# A minibinder on the sheet of Rotaria maturase K

The target is maturase K from Rotaria, possibly a single domain of it: MCSALECLTLHWSDLELLLEHSSSPWPFVRQLNIRLKPRTNFPSASLIKQLPTNKAFPQLQYLSFSERRFSLDPPKPLATWILLCFDALVSSSSKFIILHVNRCYVTYRSFPLTSRDILLTLLTEHVRSRSDHYSSSKIVIDENEEIIIWL

The starting binder has 76 residues: MSLEDYELISIIAPNEEIRKIAEEQVKEGKSSLEKAVSPPSKARVNDGEELYLQKVRGKDKDGKEFEVFLLMKKKN

Structure prediction before any mutation:
């Protein structure tokens, strides 16, 4: 038994296979770091919704995505996907506290746009509109485009 | 790490147990800040403050590594 595993890091495709073939949960995993292959589709919200459940990771509090290149030109498609993930996670878990998306773009040279401010506004408006429970939440986007929704 | 140029505002951690361990290590000036994964980066936060984010690595009592983000304000 890999009984003390609290942090699991794997590619999304491997996670899909793990969920498809496993009938029992991983009760100690609290942090799940998902590596996304370039040019793959965004993980579906329906699969994301299953992650913090008794069928998968009932203790899940922290979910991160990395390695896929996310465009901020325009920022709305990324915002939409992040918010679908947020809605899915909070609808299925009261324990969930952090959604983290790690930027994959090395260069952003085509426009002098403040895409971070637009993304921050889109995320903030949605999270704030969902419930007064999230009035103290923090949404952080740094200059390296680490994107964190912290409840 | 002493955080001489920055005031710690919050610690973003994967769970409450790790957050408490990291908080104690920052108070004691210990190891997790000595293992900064990256330099502080300027961050935009939804409450309007301009803050700094830094990923740091530390070890718990059993020697297991963890990573957290420090959310900090630059001292005047």
């Amino acid at each position: 038994m890999c009984s003390a595993l609290e942090c699991l890091t794997l590619h999304w495709s491997d996670l899909e296979l793990l969920l498809e073939h496993s009938s029992s949960p991983w009760p100690f995993v609290r942090q799940l770091n998902i590596r996304l292959k370039p040019r793959t589709n965004f993980p579906s919200a329906s699969l994301i919704k299953q992650l913090p459940t008794n069928k998968a990771f009932p203790q899940l509090q922290y979910l991160s995505f990395s390695e896929r290149r996310f465009s901020l030109d325009p920022p709305k498609p990324l915002a939409t996907w992040i918010l679908l993930c947020f809605d899915a996670l909070v609808s299925s878990s009261s324990k969930f506290i952090i959604l983290h998306v790690n930027r994959c773009y090395v260069t952003y040279r085509s426009f002098p746009l403040t895409s971070r401010d637009i993304l921050l506004t889109l995320l903030t408006e949605h999270v704030r509109s969902r419930s007064d429970h999230y009035s103290s939440s923090k949404i952080v986007i740094d200059e390296n485009e680490e994107i964190i929704i912290w409840l | 790490m002493s955080l001489e140029d920055y005031e710690l505002i919050s610690i973003i951690a994967p769970n409450e147990e790790i957050r408490k361990i990291a908080e104690e290590q920052v108070k004691e000036g210990k190891s997790s800040l000595e293992k900064a994964v990256s330099p502080p980066s300027k961050a935009r936060v939804n409450d309007g403050e301009e803050l700094y984010l830094q990923k740091v690595r530390g070890k718990d009592k059993d020697g297991k590594e963890f990573e957290v983000f420090l959310l900090m304000k630059k001292k005047n």

The binder's second strand pairs with the edge of a target sheet, from Ile139 to Glu143, beside a helix carrying Asp117 and Thr124. Other binder strands cover the sheet's face at Val140, Ile148 and Trp150, and a binder loop reaches target Gln31 and Tyr62. All structures and binding effects described here come from computational prediction, and none is a laboratory measurement.

## The strand edge and sheet face

The first candidate combines Glu17Gln and Ala43Met and is predicted to weaken binding greatly. Binder Glu17 has no steady contact, while Ala43 rests against target Asp142. Methionine may crowd the paired strands, but the complex cannot be modelled reliably, and neither edit is tested alone.

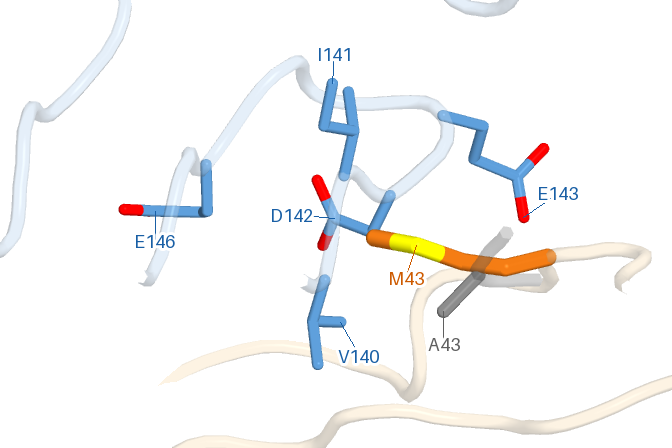
Ala43Met is overlaid on the earlier pose near target Asp142 and Glu143, with the old side chain gray, the new one orange and target residues blue. Dashes in these pictures mark polar contacts in a single prediction; the description keeps to bonds found in a majority of the models.

Ser10Glu is predicted to strengthen binding and becomes the running best. Serine only leans on target Trp150, whereas glutamate adds a hydrogen bond to it and a salt bridge to target Lys138. The longer, charged side chain seems to suit both partners, outweighing the lost contact between binder Ile12 and target Ile98.

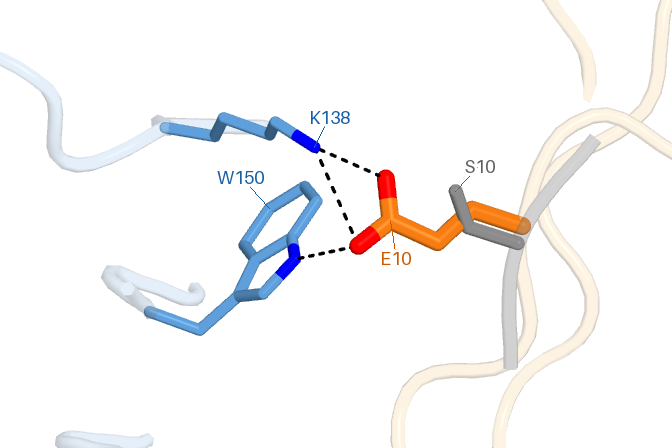
Ser10Glu is shown with target Lys138 and Trp150.

With Ile12His and Glu17Lys, predicted binding weakens sharply. Binder Ile12 lies on target Ile148 and Trp150, and Glu17 grazes target Arg30. A polar ring on the hydrophobic patch or a positive charge near arginine could be responsible, though no dependable pose emerges to show which.

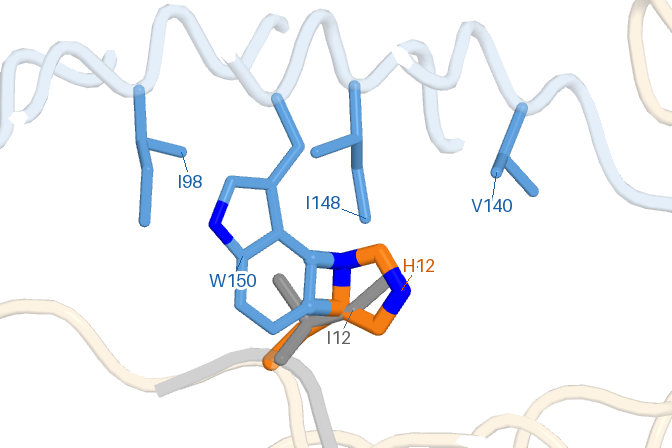
Ile12His is shown with target Ile98, Val140, Ile148 and Trp150.

Phe69Arg with Leu71Ala is also predicted to weaken binding severely. In the running best, Phe69 covers target His100, Glu146 and Ile148, and Leu71 meets target Trp150. The new pose is uncertain, but trading these side chains for a charge and a methyl group plausibly strips away hydrophobic cover.

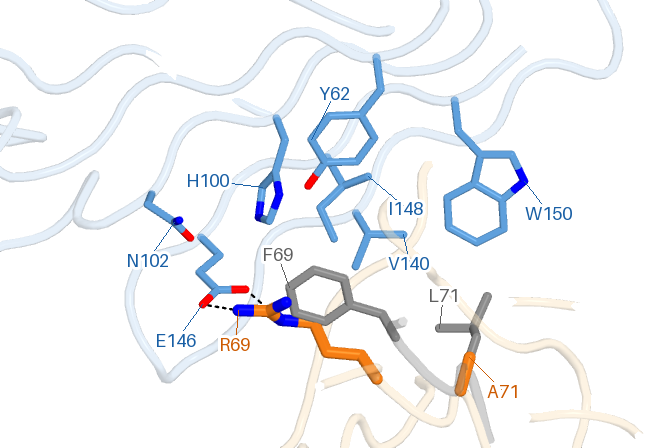
Phe69Arg and Leu71Ala are shown near target His100, Glu146, Ile148 and Trp150.

## The loops and paired strand

Pro14Glu and Asn15Glu together are predicted to weaken binding substantially. Binder Glu14 keeps proline's contacts with target Gln31 and Tyr62. Glu15 bridges to target Arg30 but approaches the like charge of target Glu6. Despite a new bridge from binder Lys64 to that glutamate, the losses appear to dominate: binder Glu10 gives up both polar bonds, and Ile12 leaves target Ile148.

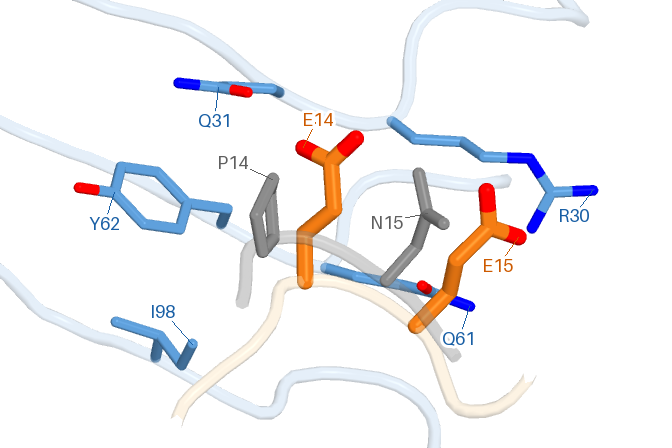
Pro14Glu and Asn15Glu are shown with target Arg30, Gln31, Gln61 and Tyr62.

Asn15Tyr with Asn46Ser is predicted to strengthen binding, and both edits carry forward. Tyrosine lies against target Arg30, which asparagine only brushes. Binder Ser46 retains the backbone pairing with target Ile139 and trades contacts with Ser137 and Lys138 for a hydrogen bond to target Arg128. Either the broader ring or the compact hydroxyl could supply the gain.

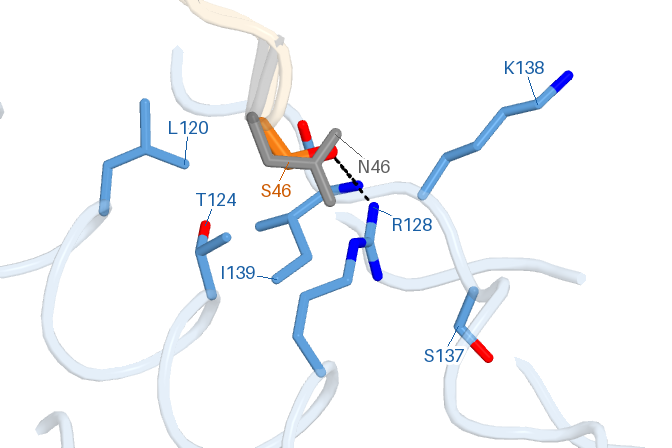
Asn46Ser is shown with target Thr124, Arg128 and Ile139.

Lys42Asp alone is predicted to weaken binding drastically, leaving no trustworthy pose. Binder Lys42 bonds to target Glu143 through its backbone and also lies against it. Aspartate is a poor strand former and would bring negative charge toward target Asp142 and Glu143, which may upset the pairing.

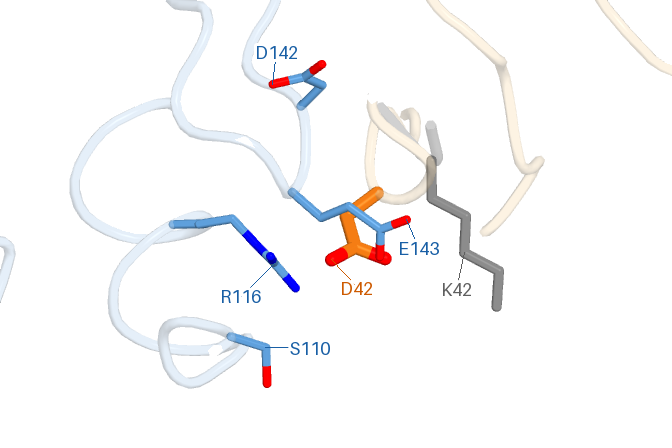
Lys42Asp is overlaid on the earlier pose near target Asp142 and Glu143.

For Val45Phe with Leu71Tyr, the prediction is much weaker binding. Phenylalanine keeps valine's contact with target Val140 and reaches Trp150, but binder Tyr71 loses leucine's hold on that tryptophan, and binder Ile12 leaves target Ile148. Two added rings may overfill this layer.

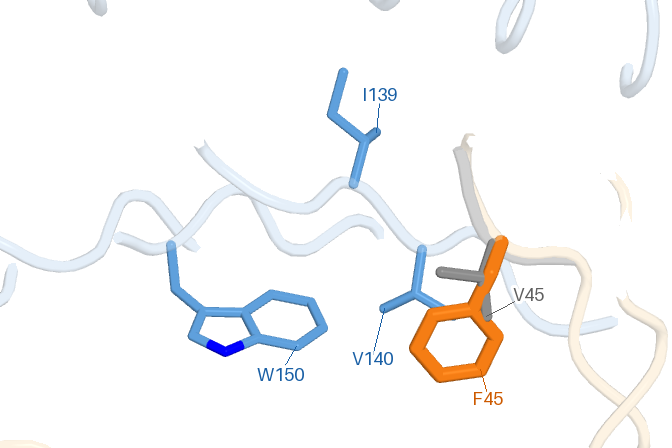
Val45Phe is shown with target Ile139, Val140 and Trp150.

Ile12Leu and Arg44His are predicted to weaken binding markedly. Leucine keeps target Trp150 but misses Ile148. Histidine preserves the backbone pairing with target Ile141, yet exchanges arginine's salt bridge to Asp117 for a hydrogen bond and packing with target Arg116. Binder Glu10 and Lys42 each lose a hydrogen bond and Leu71 leaves Trp150, suggesting a broadly poorer fit.

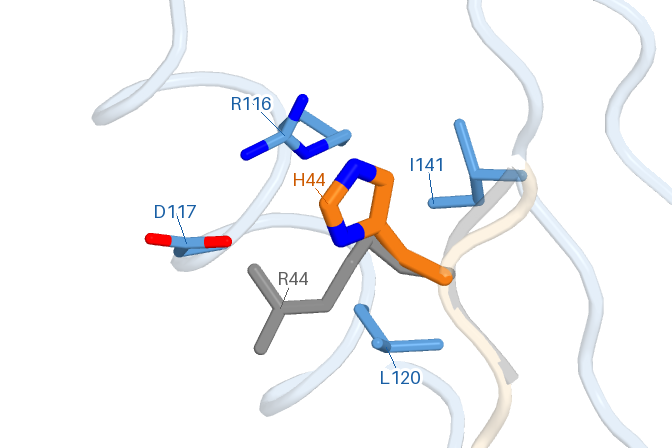
Arg44His is shown with target Arg116, Asp117 and Ile141.

## Around target Arg30

The candidate carrying Tyr6Ile and Tyr15Ser is predicted to weaken binding considerably. Binder position 6 makes no lasting contact with either side chain. Ser15 gives up the ring's packing on target Arg30 and only skims Gln61, while a salt bridge from binder Glu17 to Arg30 disappears. That loss could explain the result, although position 6 might affect the binder's fold.

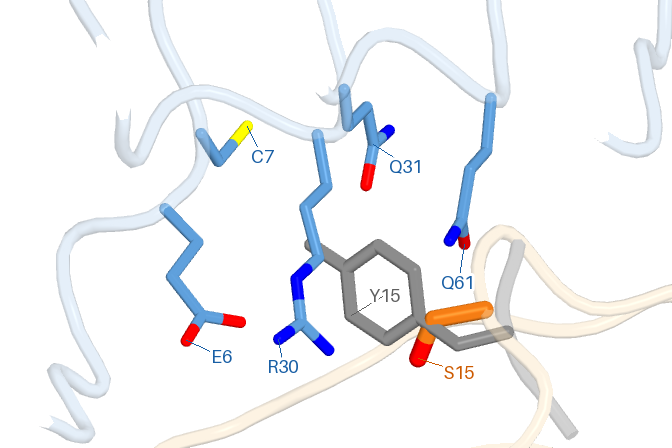
Tyr15Ser is shown with target Arg30, Gln31 and Gln61.

Predicted binding again weakens greatly with Glu10Trp and Tyr15Asp. Tryptophan still touches target Trp150 but loses glutamate's hydrogen bond and its bridge to target Lys138. Aspartate stays against target Arg30 without forming a salt bridge, and binder Glu17 loses its own. Keeping contact is apparently not enough when these polar links go.

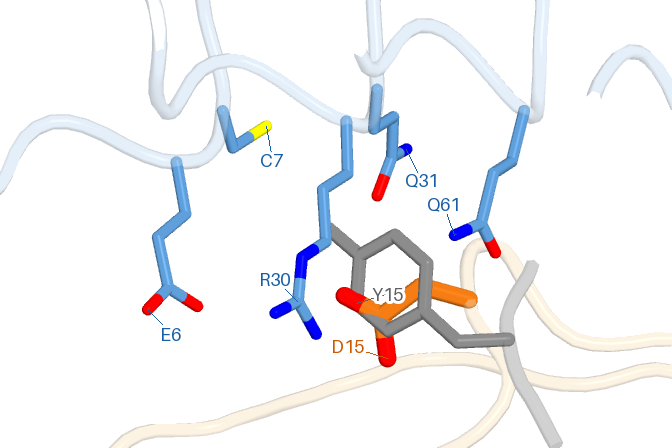
Tyr15Asp is shown with target Glu6, Arg30 and Gln31.

## The periphery and helix side

Glu34Leu with Glu49Ser is predicted to strengthen binding, making this pair part of the running best. Neither binder position steadily touches the target before or after. The backbone of binder Ser46 gains a hydrogen bond to target Arg128, but the contacts otherwise leave the gain unexplained.

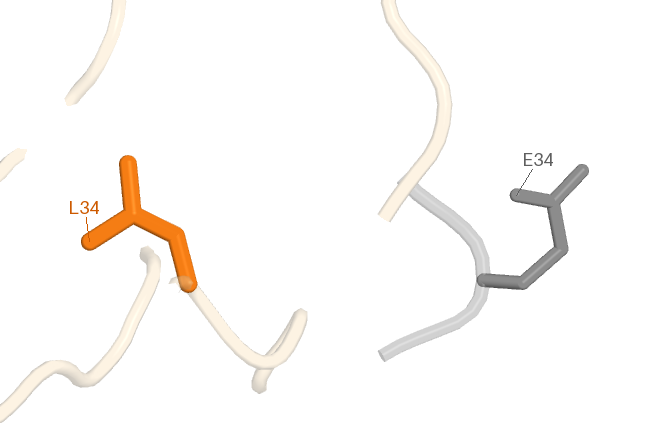
Glu34Leu is shown with the old binder overlaid on the new pose and no target residue close enough to draw.

Arg44Gln and Ser46Thr are predicted to weaken binding. Both keep their backbone pairing, with target Ile141 and Ile139 respectively. Neutral glutamine, however, loses the bridge to target Asp117, and threonine loses the bond to Arg128 and the packing on Ile139. The strand probably suffers from having fewer ties to the target helices.

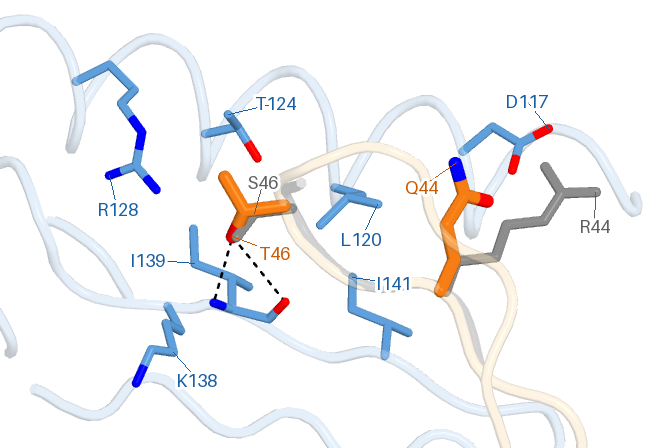
Ser46Thr and Arg44Gln are shown with target Asp117, Thr124, Arg128, Ile139 and Ile141.

## The Trp150 patch and Glu143 turn

Ile12Tyr is predicted to weaken binding sharply. The ring adds target Val140 to isoleucine's contacts with Ile148 and Trp150. Meanwhile, binder Glu10 and Ser46 lose their hydrogen bonds to target Trp150 and Arg128, and binder Leu71 leaves the tryptophan. The extra bulk seems to displace useful neighbours.

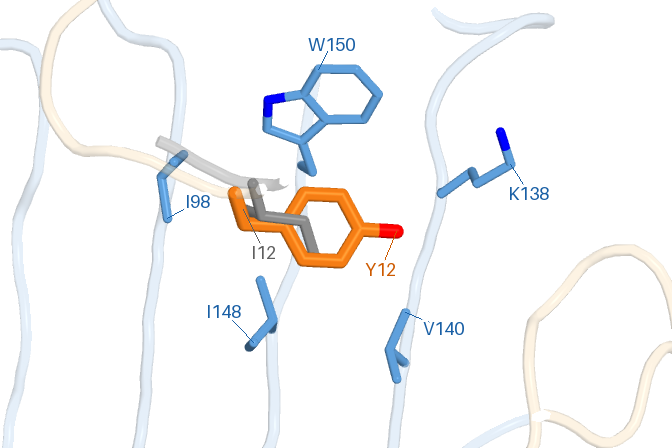
Ile12Tyr is shown with target Val140, Ile148 and Trp150.

A large predicted weakening also follows Lys42Tyr. Lysine's backbone bonds and packing at target Glu143 give way to a complex that cannot be placed with confidence. Tyrosine is neutral, so charge repulsion cannot explain both substitutions here; its rigid ring may fit poorly beside the target's turn.

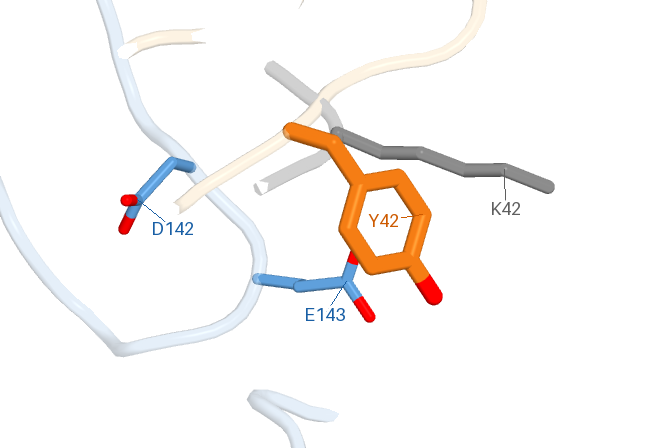
Lys42Tyr is overlaid on the earlier pose near target Asp142 and Glu143.

Tyr15Phe with Lys42Leu leaves predicted binding about the same, and the running best stands. Phenylalanine lies on target Arg30 and Gln31 as tyrosine now does, while leucine keeps the backbone bonds to target Glu143 without lysine's packing. Unless the edits offset each other, neither the hydroxyl nor the positive charge is essential.

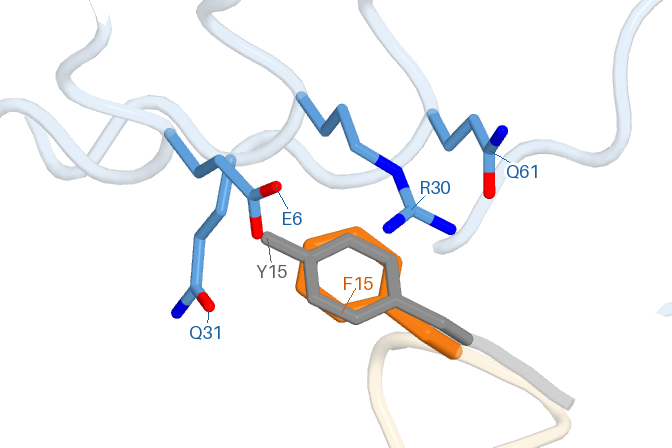
Tyr15Phe is shown with target Arg30 and Gln31.

## The surface around Tyr62

Pro14Leu makes little difference to predicted binding and is not kept. Leucine retains target Tyr62 and exchanges Gln31 for Arg30 and Gln61. Binder Tyr15 gains a hydrogen bond to target Glu6 as binder Glu17 loses its bridge to Arg30, apparently an even trade.

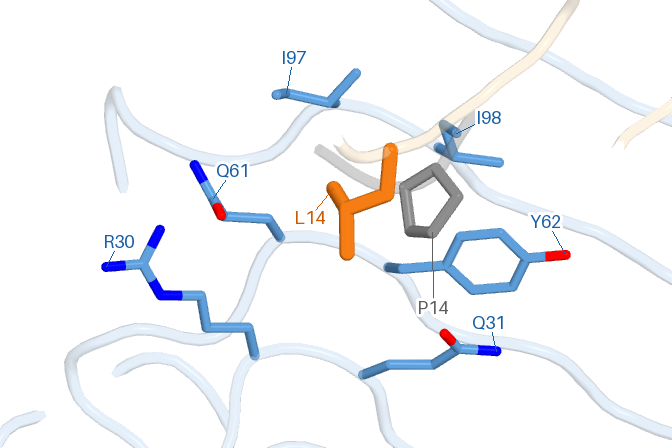
Pro14Leu is shown with target Arg30, Gln31, Gln61 and Tyr62.

Pro14Ile with Phe69Asp is predicted to weaken binding severely, with no reliable pose. Proline's contacts are target Gln31 and Tyr62, and phenylalanine's are His100, Glu146 and Ile148. Aspartate would remove the ring and put a like charge beside Glu146. It is the likelier cause, since position 14 tolerates leucine, but the edits are not separated.

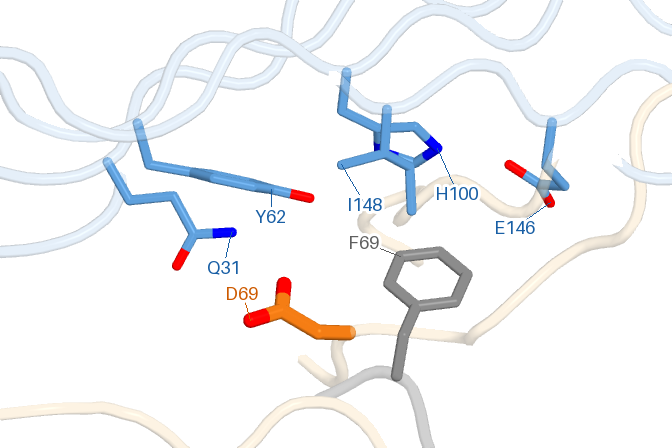
Phe69Asp is overlaid on the earlier pose near target His100, Glu146 and Ile148.

## The complete interface

The best design carries Ser10Glu, Asn15Tyr, Glu34Leu, Asn46Ser and Glu49Ser. It is predicted to bind far more strongly than the start, with a confidently modelled interface. Its sequence is: MSLEDYELIEIIAPYEEIRKIAEEQVKEGKSSLLKAVSPPSKARVSDGSELYLQKVRGKDKDGKEFEVFLLMKKKN

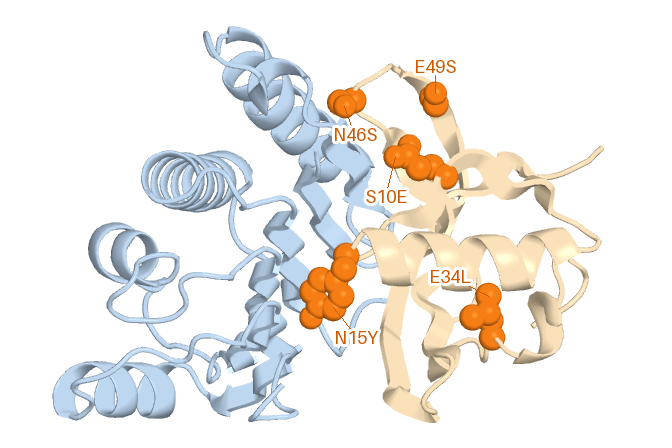
The final complex shows the target in pale blue, the binder in pale orange and the changed side chains as orange spheres.

The predictions favor a binder whose residues 42, 44 and 46 pair by their backbones with target Glu143, Ile141 and Ile139. Position 42 takes lysine and apparently leucine, but should avoid aspartate and tyrosine. Arginine at 44 reaches target Asp117, and a small serine at 46 sits by Thr124 and Arg128.

On the sheet face, the clearest single gain comes from binder Glu10, which engages target Lys138 and Trp150. Beside it, the predictions favor keeping binder Ile12, Val45, Phe69 and Leu71 as a closely fitted hydrophobic layer. At the loop, they favor proline or leucine at 14 against target Tyr62 and an aromatic ring at 15 against target Arg30, though the evidence for that ring comes from paired edits. Candidates with acids in that loop, charges in the hydrophobic layer or extra rings crowding Trp150 are all predicted to bind much more weakly.